# Mutating a minibinder against a GAF domain-containing protein

The target is a GAF domain-containing protein from Bacteroidota.

Target sequence: MTFQELKPKVQDILHHTDILREDKLLQVCHLLRDNIDYYDWVGFYFANHEEKTLHLGPYAGEPTDHTVIPFGKGICGQVAISNENFVVPDVKAQDNYIACSFTVKSEIVVPLFVDGKNIGQIDIDSNVIDPFTELDERFLEFVNEEIAKLF

Starting binder sequence: SELAARAEKLLREAYKVVKDNAENLTPEEDARFRKLLVAIVMEGDTEAIPKLEEHIKVVKESATTPEKIAFMQRMTEIFEELEKVLEAMQ

Computed backbone of the complex, before any changes:
């Protein structure tokens, strides 16, 4: 399924008025994982700026033990501070990597902004080396922009 | 559709070739490739397709190093396959 075909499906999920926000995000995670062959794990983390921690939200894929991630720790923790997309072509080349699974080879993290505030992020793990491009960044920014409307 | 998915895969391959060879492009050449590819893939801008073809031709004609000639030949081959897929969709 193409990014162009996925965009309206993301919007359809998010526009349902009788589905809880957490369930909408879970459906988005499944939609992306099930339809993009190099998206092996799709999940959200939400920032607690008072505690300086990220908390695992809805996800699709293998369970993870990383349910709370301190700011600055790992790829996700770095994005919580930098407020910038982080594309990691090969996780073995990262010094500050929190291993979720030995099958994961690459990762992309895109921050979720609401009214200019970083409230969390979408996190994608891939079992393929270097699959992510600016096209993935633009698509995940679109997904996050649509999700931001729920807040 | 299967043809639309194949066209997107070809455009993603083209983006990766540009990304992997950005050091062999001027900043202007690189920026125009990226802008056109994003417009086609993310915005569905079909008017950007013939502009991408022209940009490939212009950049290929000005290429003087073996590395730039080789990757612009790859870009040409990808676009030729894309044209076949787009014709089949009509």
């Amino acid at each position: 399924m193409t990014f162009q075909e996925l965009k309206p499906k993301v919007q359809d999920i998010l526009h349902h008025t009788d589905i809880l926000r957490e369930d909408k995000l879970l459906q988005v995670c499944h939609l992306l994982r099930d339809n993009i062959d190099y998206y092996d794990w799709v999940g959200f983390y939400f920032a607690n700026h008072e505690e300086k921690t990220l908390h695992l939200g809805p996800y699709a894929g293998e369970p993870t033990d990383h349910t709370v991630i301190p700011f600055g720790k790992g790829i996700c923790g770095q994005v919580a501070i930098s407020n910038e997309n982080f594309v990691v072509p090969d996780v073995k080349a990262q010094d500050n990597y929190i291993a979720c699974s030995f099958t994961v080879k690459s990762e992309i993290v895109v921050p979720l902004f609401v009214d200019g505030k970083n409230i969390g992020q979408i996190d994608i793990d891939s079992n393929v080396i270097d699959p992510f491009t600016e096209l993935d960044e633009r698509f995940l920014e679109f997904v996050n922009e649509e999700i931001a409307k729920l807040f | 559709s299967e043809l639309a998915a194949r066209a997107e895969k070809l455009l993603r391959e083209a983006y990766k070739v540009v990304k992997d060879n950005a050091e062999n492009l001027t900043p202007e050449e690189d920026a125009r490739f990226r802008k056109l590819l994003v417009a086609i893939v993310m915005e569905g801008d079909t008017e950007a397709i013939p502009k991408l073809e022209e940009h490939i031709k212009v950049v290929k004609e000005s290429a003087t190093t073996p590395e730039k000639i080789a990757f612009m030949q790859r870009m040409t081959e990808i676009f030729e396959e894309l044209e076949k897929v787009l014709e089949a969709m009509q």

Every structure and binding outcome here is a computed prediction, with no experimental measurement behind it.

## Candidate 1: G44→Y

Binder G44 sits in a loop and only grazes target Q4. With tyrosine here, would the predicted complex be more or less stable?

Result: Much less stable, as modelled, so the parent sequence stays. The variant has no reliable placement on the target. Possibly the loop lacks room for a ring, or needs a backbone shape that glycine adopts easily.

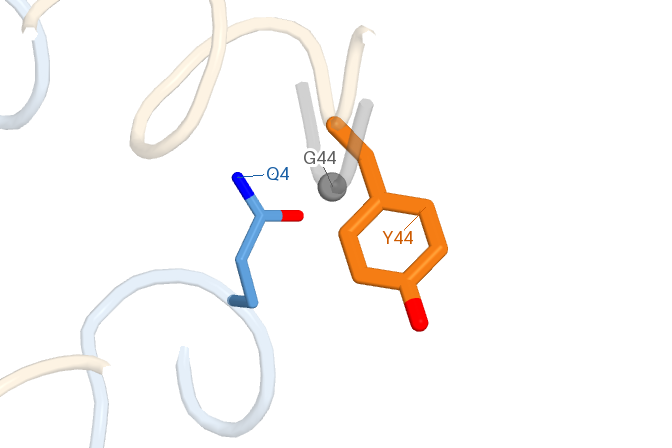
G44→Y beside target Q4, with the old side chain in gray, the new one in orange and the target in blue. Dashes in these pictures mark polar contacts in a single prediction; the description keeps to bonds found in a majority of the models.

## Candidate 2: R12→G

R12, in the binder's first helix, rests against target Y38. True or false: R12→G strengthens predicted binding.

Result: False; predicted binding gets far weaker, and R12 stays. No trustworthy bound structure emerges. Glycine removes the side chain that meets the target and also tends to destabilise helices, so either effect could contribute.

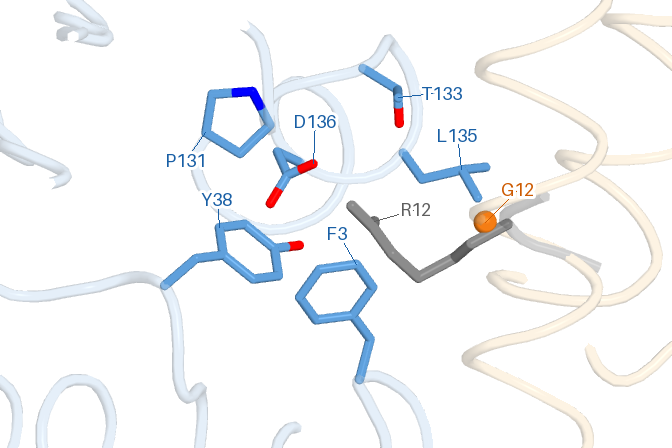
R12→G with target F3, Y38, P131, T133, L135 and D136.

## Candidate 3: K16→N

One helical turn along, binder K16 forms a salt bridge with target D130. Could asparagine cost the binder some of its modelled grip?

Result: Yes, the predicted grip loosens, and K16 is retained. The new contacts are uncertain. Asparagine is shorter, uncharged and less suited to a helix, so the loss need not come from the salt bridge alone.

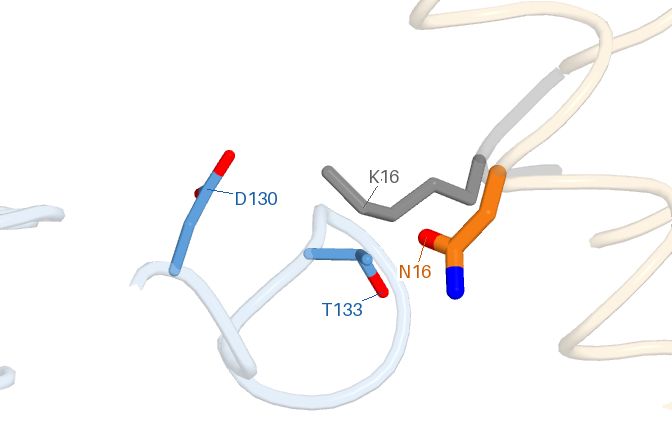
K16→N with target D130 and T133.

## Candidate 4: V38→I

V38, in the binder's second helix, lightly brushes target L135 and R138. Is V38→I predicted to enhance affinity, reduce it or leave it alone?

Result: Affinity-enhancing in the prediction, and I38 joins the parent sequence. It makes only glancing contact with target L135, so the contacts do not explain the gain. Isoleucine's somewhat greater preference for helices may help.

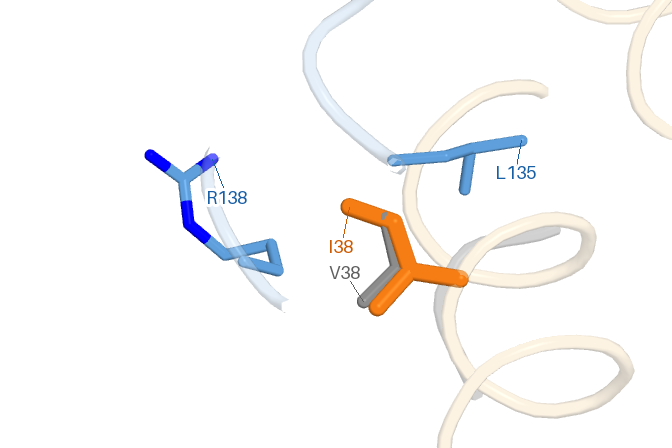
V38→I with target L135 and R138.

## Candidate 5: E43→R

Binder E43, at the end of the second helix, makes marginal contact with target Q4. What is the expected affinity change when arginine reverses its charge?

Result: A large predicted decrease, so E43 stays. The variant cannot be placed with confidence, and glutamate's faint contact offers little explanation. The extra positive charge might be unwelcome near target K7, which meets the neighbouring binder residue.

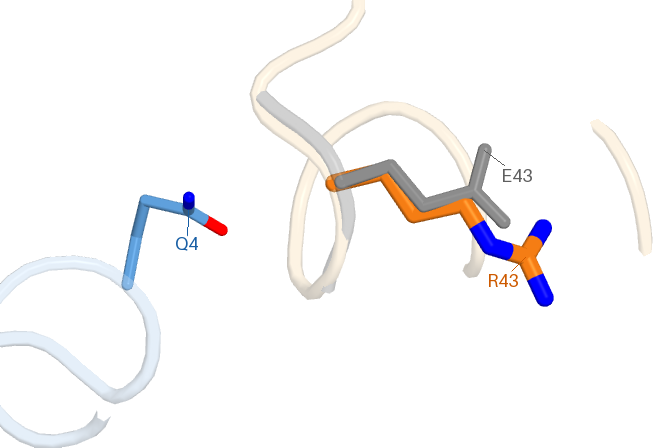
E43→R with target Q4, the variant overlaid on the parent's pose.

## Candidate 6: Y15→I

Y15, in the binder's first helix, lies across target T133, E134 and L135. If isoleucine took its place, would the modelled complex gain or lose stability?

Result: It is predicted to lose stability, and Y15 remains. I15 still meets target T133 and L135 but no longer E134. Binder R12 gains a hydrogen bond to target T133 and a salt bridge with target D136, apparently too little to compensate. A compact, branched side chain probably covers this patch less well than tyrosine's broad ring.

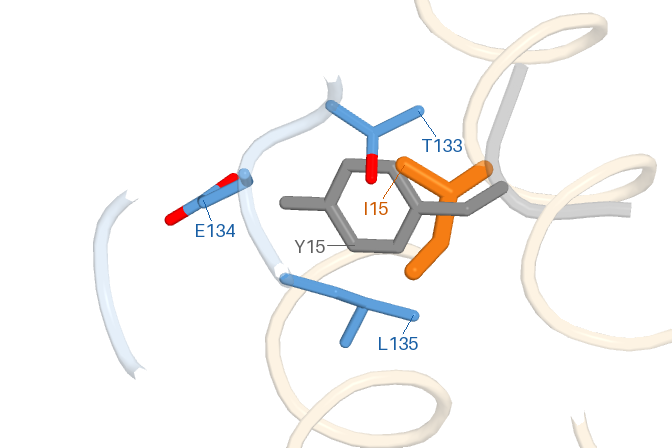
Y15→I with target T133, E134 and L135.

## Candidate 7: G44→Y

The parent sequence now carries I38, and its loop residue G44 still just skims target Q4. True or false: in this background, G44→Y improves predicted binding.

Result: False; computed binding is again far weaker, with no dependable pose, and G44 stays. The repeat suggests a local problem with tyrosine in this loop, one that I38 does not relieve.

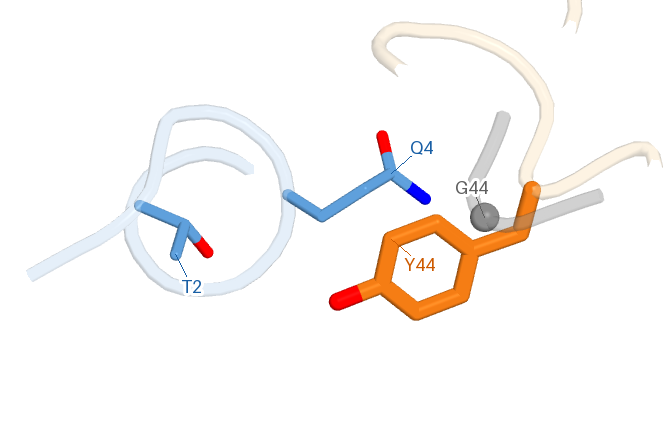
G44→Y with target T2 and Q4.

## Candidate 8: R34→K

R34, in the binder's second helix, forms a salt bridge with target E134. Could a change to lysine loosen the predicted grip?

Result: No, the modelled grip tightens greatly, and K34 is carried forward. Lysine keeps the positive charge but hardly reaches target E134, and the salt bridge disappears. The contacts do not account for so large a gain. Perhaps the slimmer side chain eases crowding around that glutamate, which binder Y15 also touches.

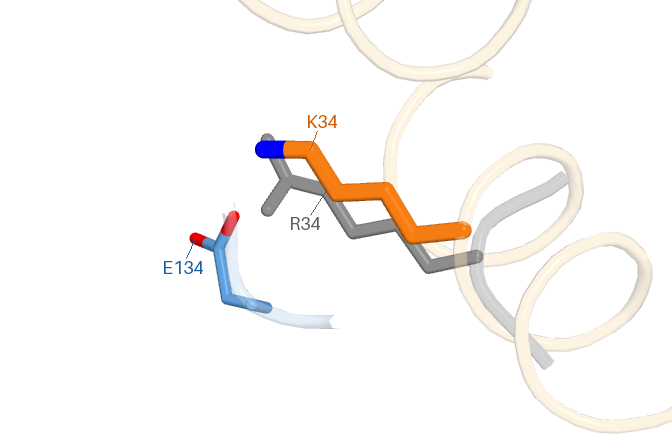
R34→K with target E134.

## Candidate 9: K19→R

Binder K19, in the first helix, makes a salt bridge with target D130 and a hydrogen bond to the backbone of target F132. Is the computed effect of K19→R affinity-enhancing, affinity-reducing or neutral?

Result: Affinity-enhancing, as computed, and R19 enters the parent sequence. It keeps the salt bridge but loses the backbone hydrogen bond. Binder K16 leaves target D130 to lie against target T133, while binder I38 loses contact with target L135. The benefit may lie in this rearrangement, though no single contact clearly explains it.

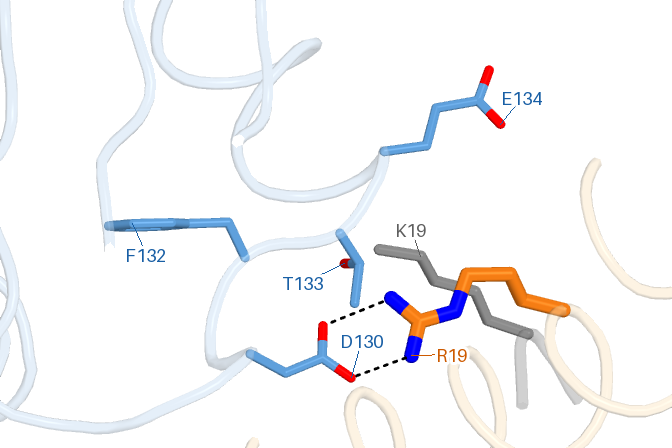
K19→R with target D130, F132, T133 and E134.

## Candidate 10: Y15→E

In the current parent, binder Y15 covers target T133, E134 and L135 and hydrogen-bonds to E134. What affinity change is expected from glutamate here?

Result: A large decrease is predicted, so tyrosine stays. E15 hydrogen-bonds to target T133 and the backbone of E134, and touches E134 and L135. However, it also brings a negative charge close to that of target E134. Repulsion and the missing ring probably outweigh the new bonds.

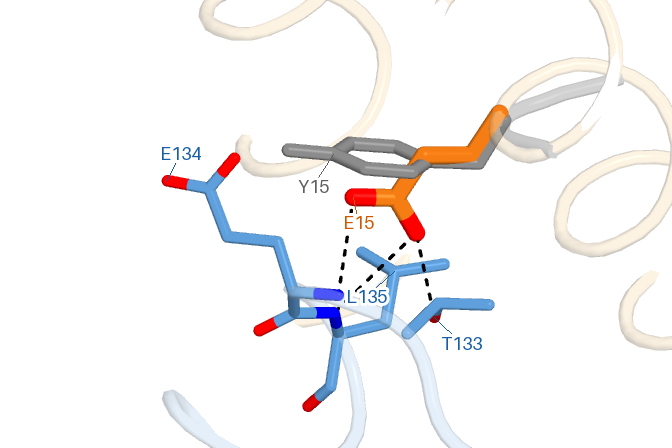
Y15→E with target T133, E134 and L135.

## Candidate 11: E8→R

E8, in the binder's first helix, nestles against target T2 and F3 and hydrogen-bonds to the F3 backbone. Would E8→R make the modelled complex more or less stable?

Result: Far less stable by prediction, and E8 is kept. R8 hydrogen-bonds to the backbones of target M1 and N35, touches F3 and I36, and forms a salt bridge with D37. Yet the bond to the target's F3 backbone is gone, and binder R12 and M42 lose contact with target L135. Glutamate can accept a hydrogen bond from a backbone NH, which arginine's side chain cannot, and losing that anchor may shift the binder.

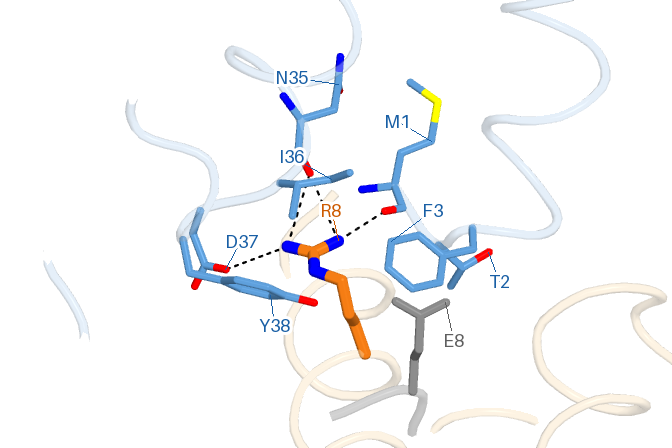
E8→R with target M1, T2, F3, N35, I36, D37 and Y38.

## Candidate 12: Y15→H

Binder Y15 spans target T133, E134 and L135, with a hydrogen bond to E134. True or false: histidine, another polar aromatic residue, strengthens predicted binding.

Result: False; modelled binding weakens sharply, and the parent is unchanged. H15 touches the same target residues but lacks the hydrogen bond. Its smaller ring probably supplies neither tyrosine's reach nor as much nonpolar surface.

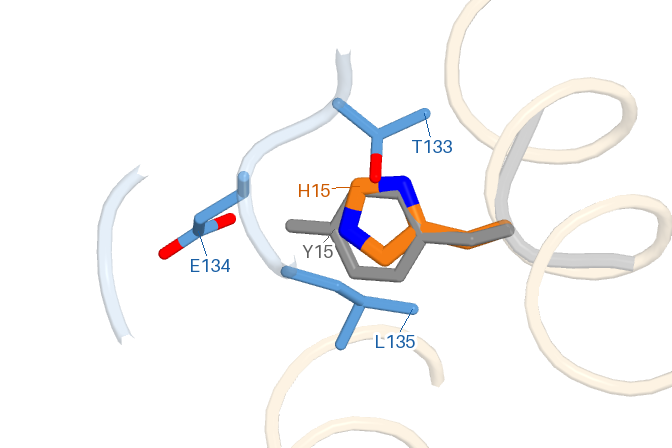
Y15→H with target T133, E134 and L135.

## Candidate 13: R19→N

Binder R19 pairs its positive charge with target D130 from the first helix. Could R19→N cost some of the computed grip?

Result: No, the predicted grip stays about as before, and the parent keeps R19. N19 trades the salt bridge for a hydrogen bond to target E134, while binder K16 loses its contact with target T133. This position seems to accept different polar interactions without requiring a charge.

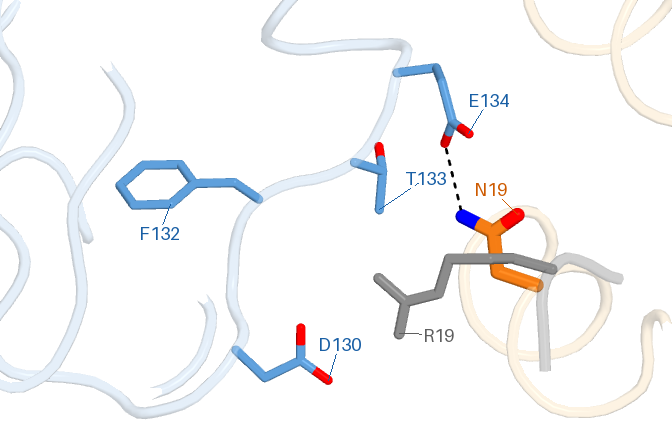
R19→N with target D130, F132, T133 and E134.

## Candidate 14: E8→S

Binder E8 reaches from the first helix to target T2 and F3, bonding to the latter's backbone. Does E8→S count as enhancing, reducing or neutral for predicted affinity?

Result: Strongly affinity-reducing in the prediction, so E8 remains. S8 merely grazes target T2 and seems too short to make the backbone bond. As with arginine, binder S1 loses its hydrogen bond to target E5, and binder R12 and M42 come away from target L135. Similar losses from such different replacements support an anchoring role for glutamate.

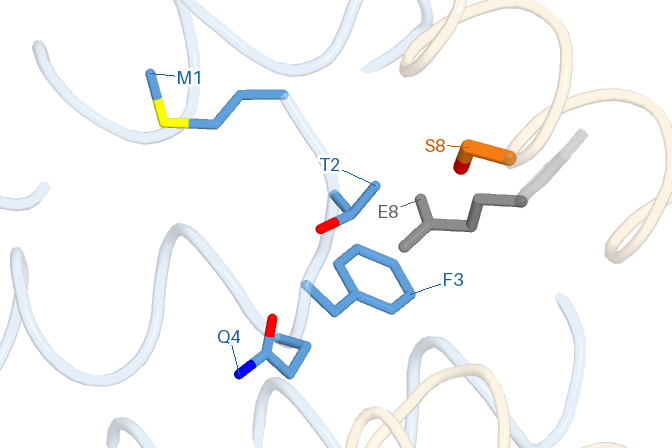
E8→S with target M1, T2, F3 and Q4.

## Candidate 15: M42→V

M42, in the binder's second helix, presses against target F3, L135, R138 and F139, and its backbone hydrogen-bonds to target K7. What is the expected affinity change for M42→V?

Result: A predicted increase, and V42 joins the parent sequence. It retains contact with target L135 and R138, and its backbone now bonds to target Q4 as well as K7. Binder I38 settles against target L135 and R138, and binder V41 meets target F3, although binder E8 no longer packs against that residue. The shorter side chain may let the helix sit closer, sharing the packing among its neighbours.

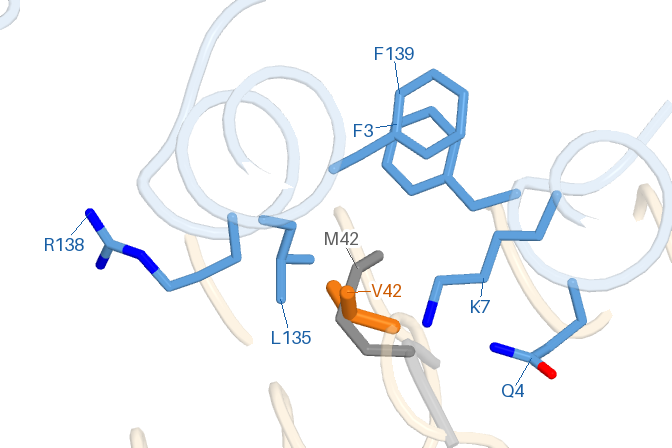
M42→V with target F3, Q4, K7, L135, R138 and F139.

## Candidate 16: Y15→E

With V42 in place, binder Y15 still lies over target T133, E134 and L135 and hydrogen-bonds to E134. Would glutamate now make the predicted complex more or less stable?

Result: Much less stable, as modelled, and Y15 stays. E15 again bonds to target T133 and the E134 backbone, with its charge close to that of E134. Binder K34 gains a salt bridge with target E134, while binder R12 gains a hydrogen bond to target Y38 and loses target L135. These extra polar contacts apparently cannot offset the repulsion and the lost ring.

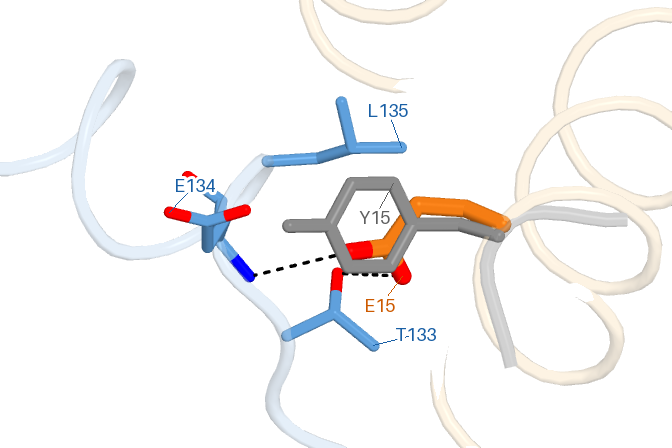
Y15→E with target T133, E134 and L135.

## What this target wants from a binder

The best design carries K19→R/R34→K/V38→I/M42→V. It has a confidently modelled interface and is predicted to bind far better than the starting sequence.

Final binder sequence: SELAARAEKLLREAYKVVRDNAENLTPEEDARFKKLLIAIVVEGDTEAIPKLEEHIKVVKESATTPEKIAFMQRMTEIFEELEKVLEAMQ

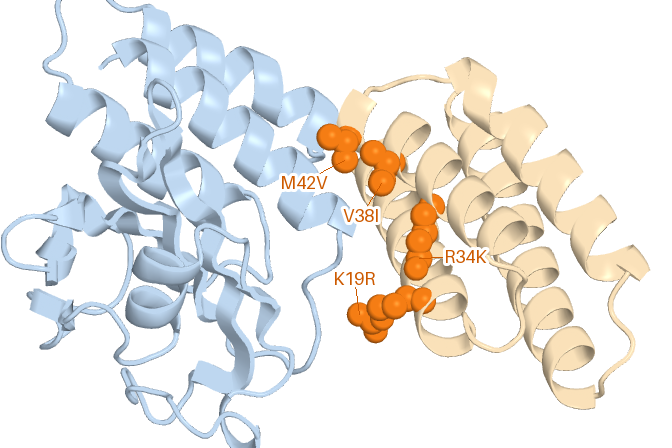
The whole final complex, with the target in pale blue, the binder in pale orange and side chains that differ from the start as orange spheres.

On the binder's first helix, the predictions favor glutamate at position 8, bonded to the backbone of target F3, and arginine at 12, against target Y38 and L135. Position 15 prefers tyrosine, which covers target T133 to L135 and hydrogen-bonds to E134. Near target D130, lysine suits position 16 and arginine suits 19, although asparagine does about as well at 19.

On the second helix, the predictions favor branched hydrophobic side chains. Binder I38, V41 and V42 gather around target L135 and between them reach target F3 and R138. Lysine is strongly preferred to arginine at binder position 34, even without a salt bridge.

The predictions argue against shortening or reversing the charge of binder E8, removing the R12 side chain, or putting asparagine at 16. They also disfavor smaller or acidic residues at 15, arginine at 43 and tyrosine in place of the loop glycine at 44.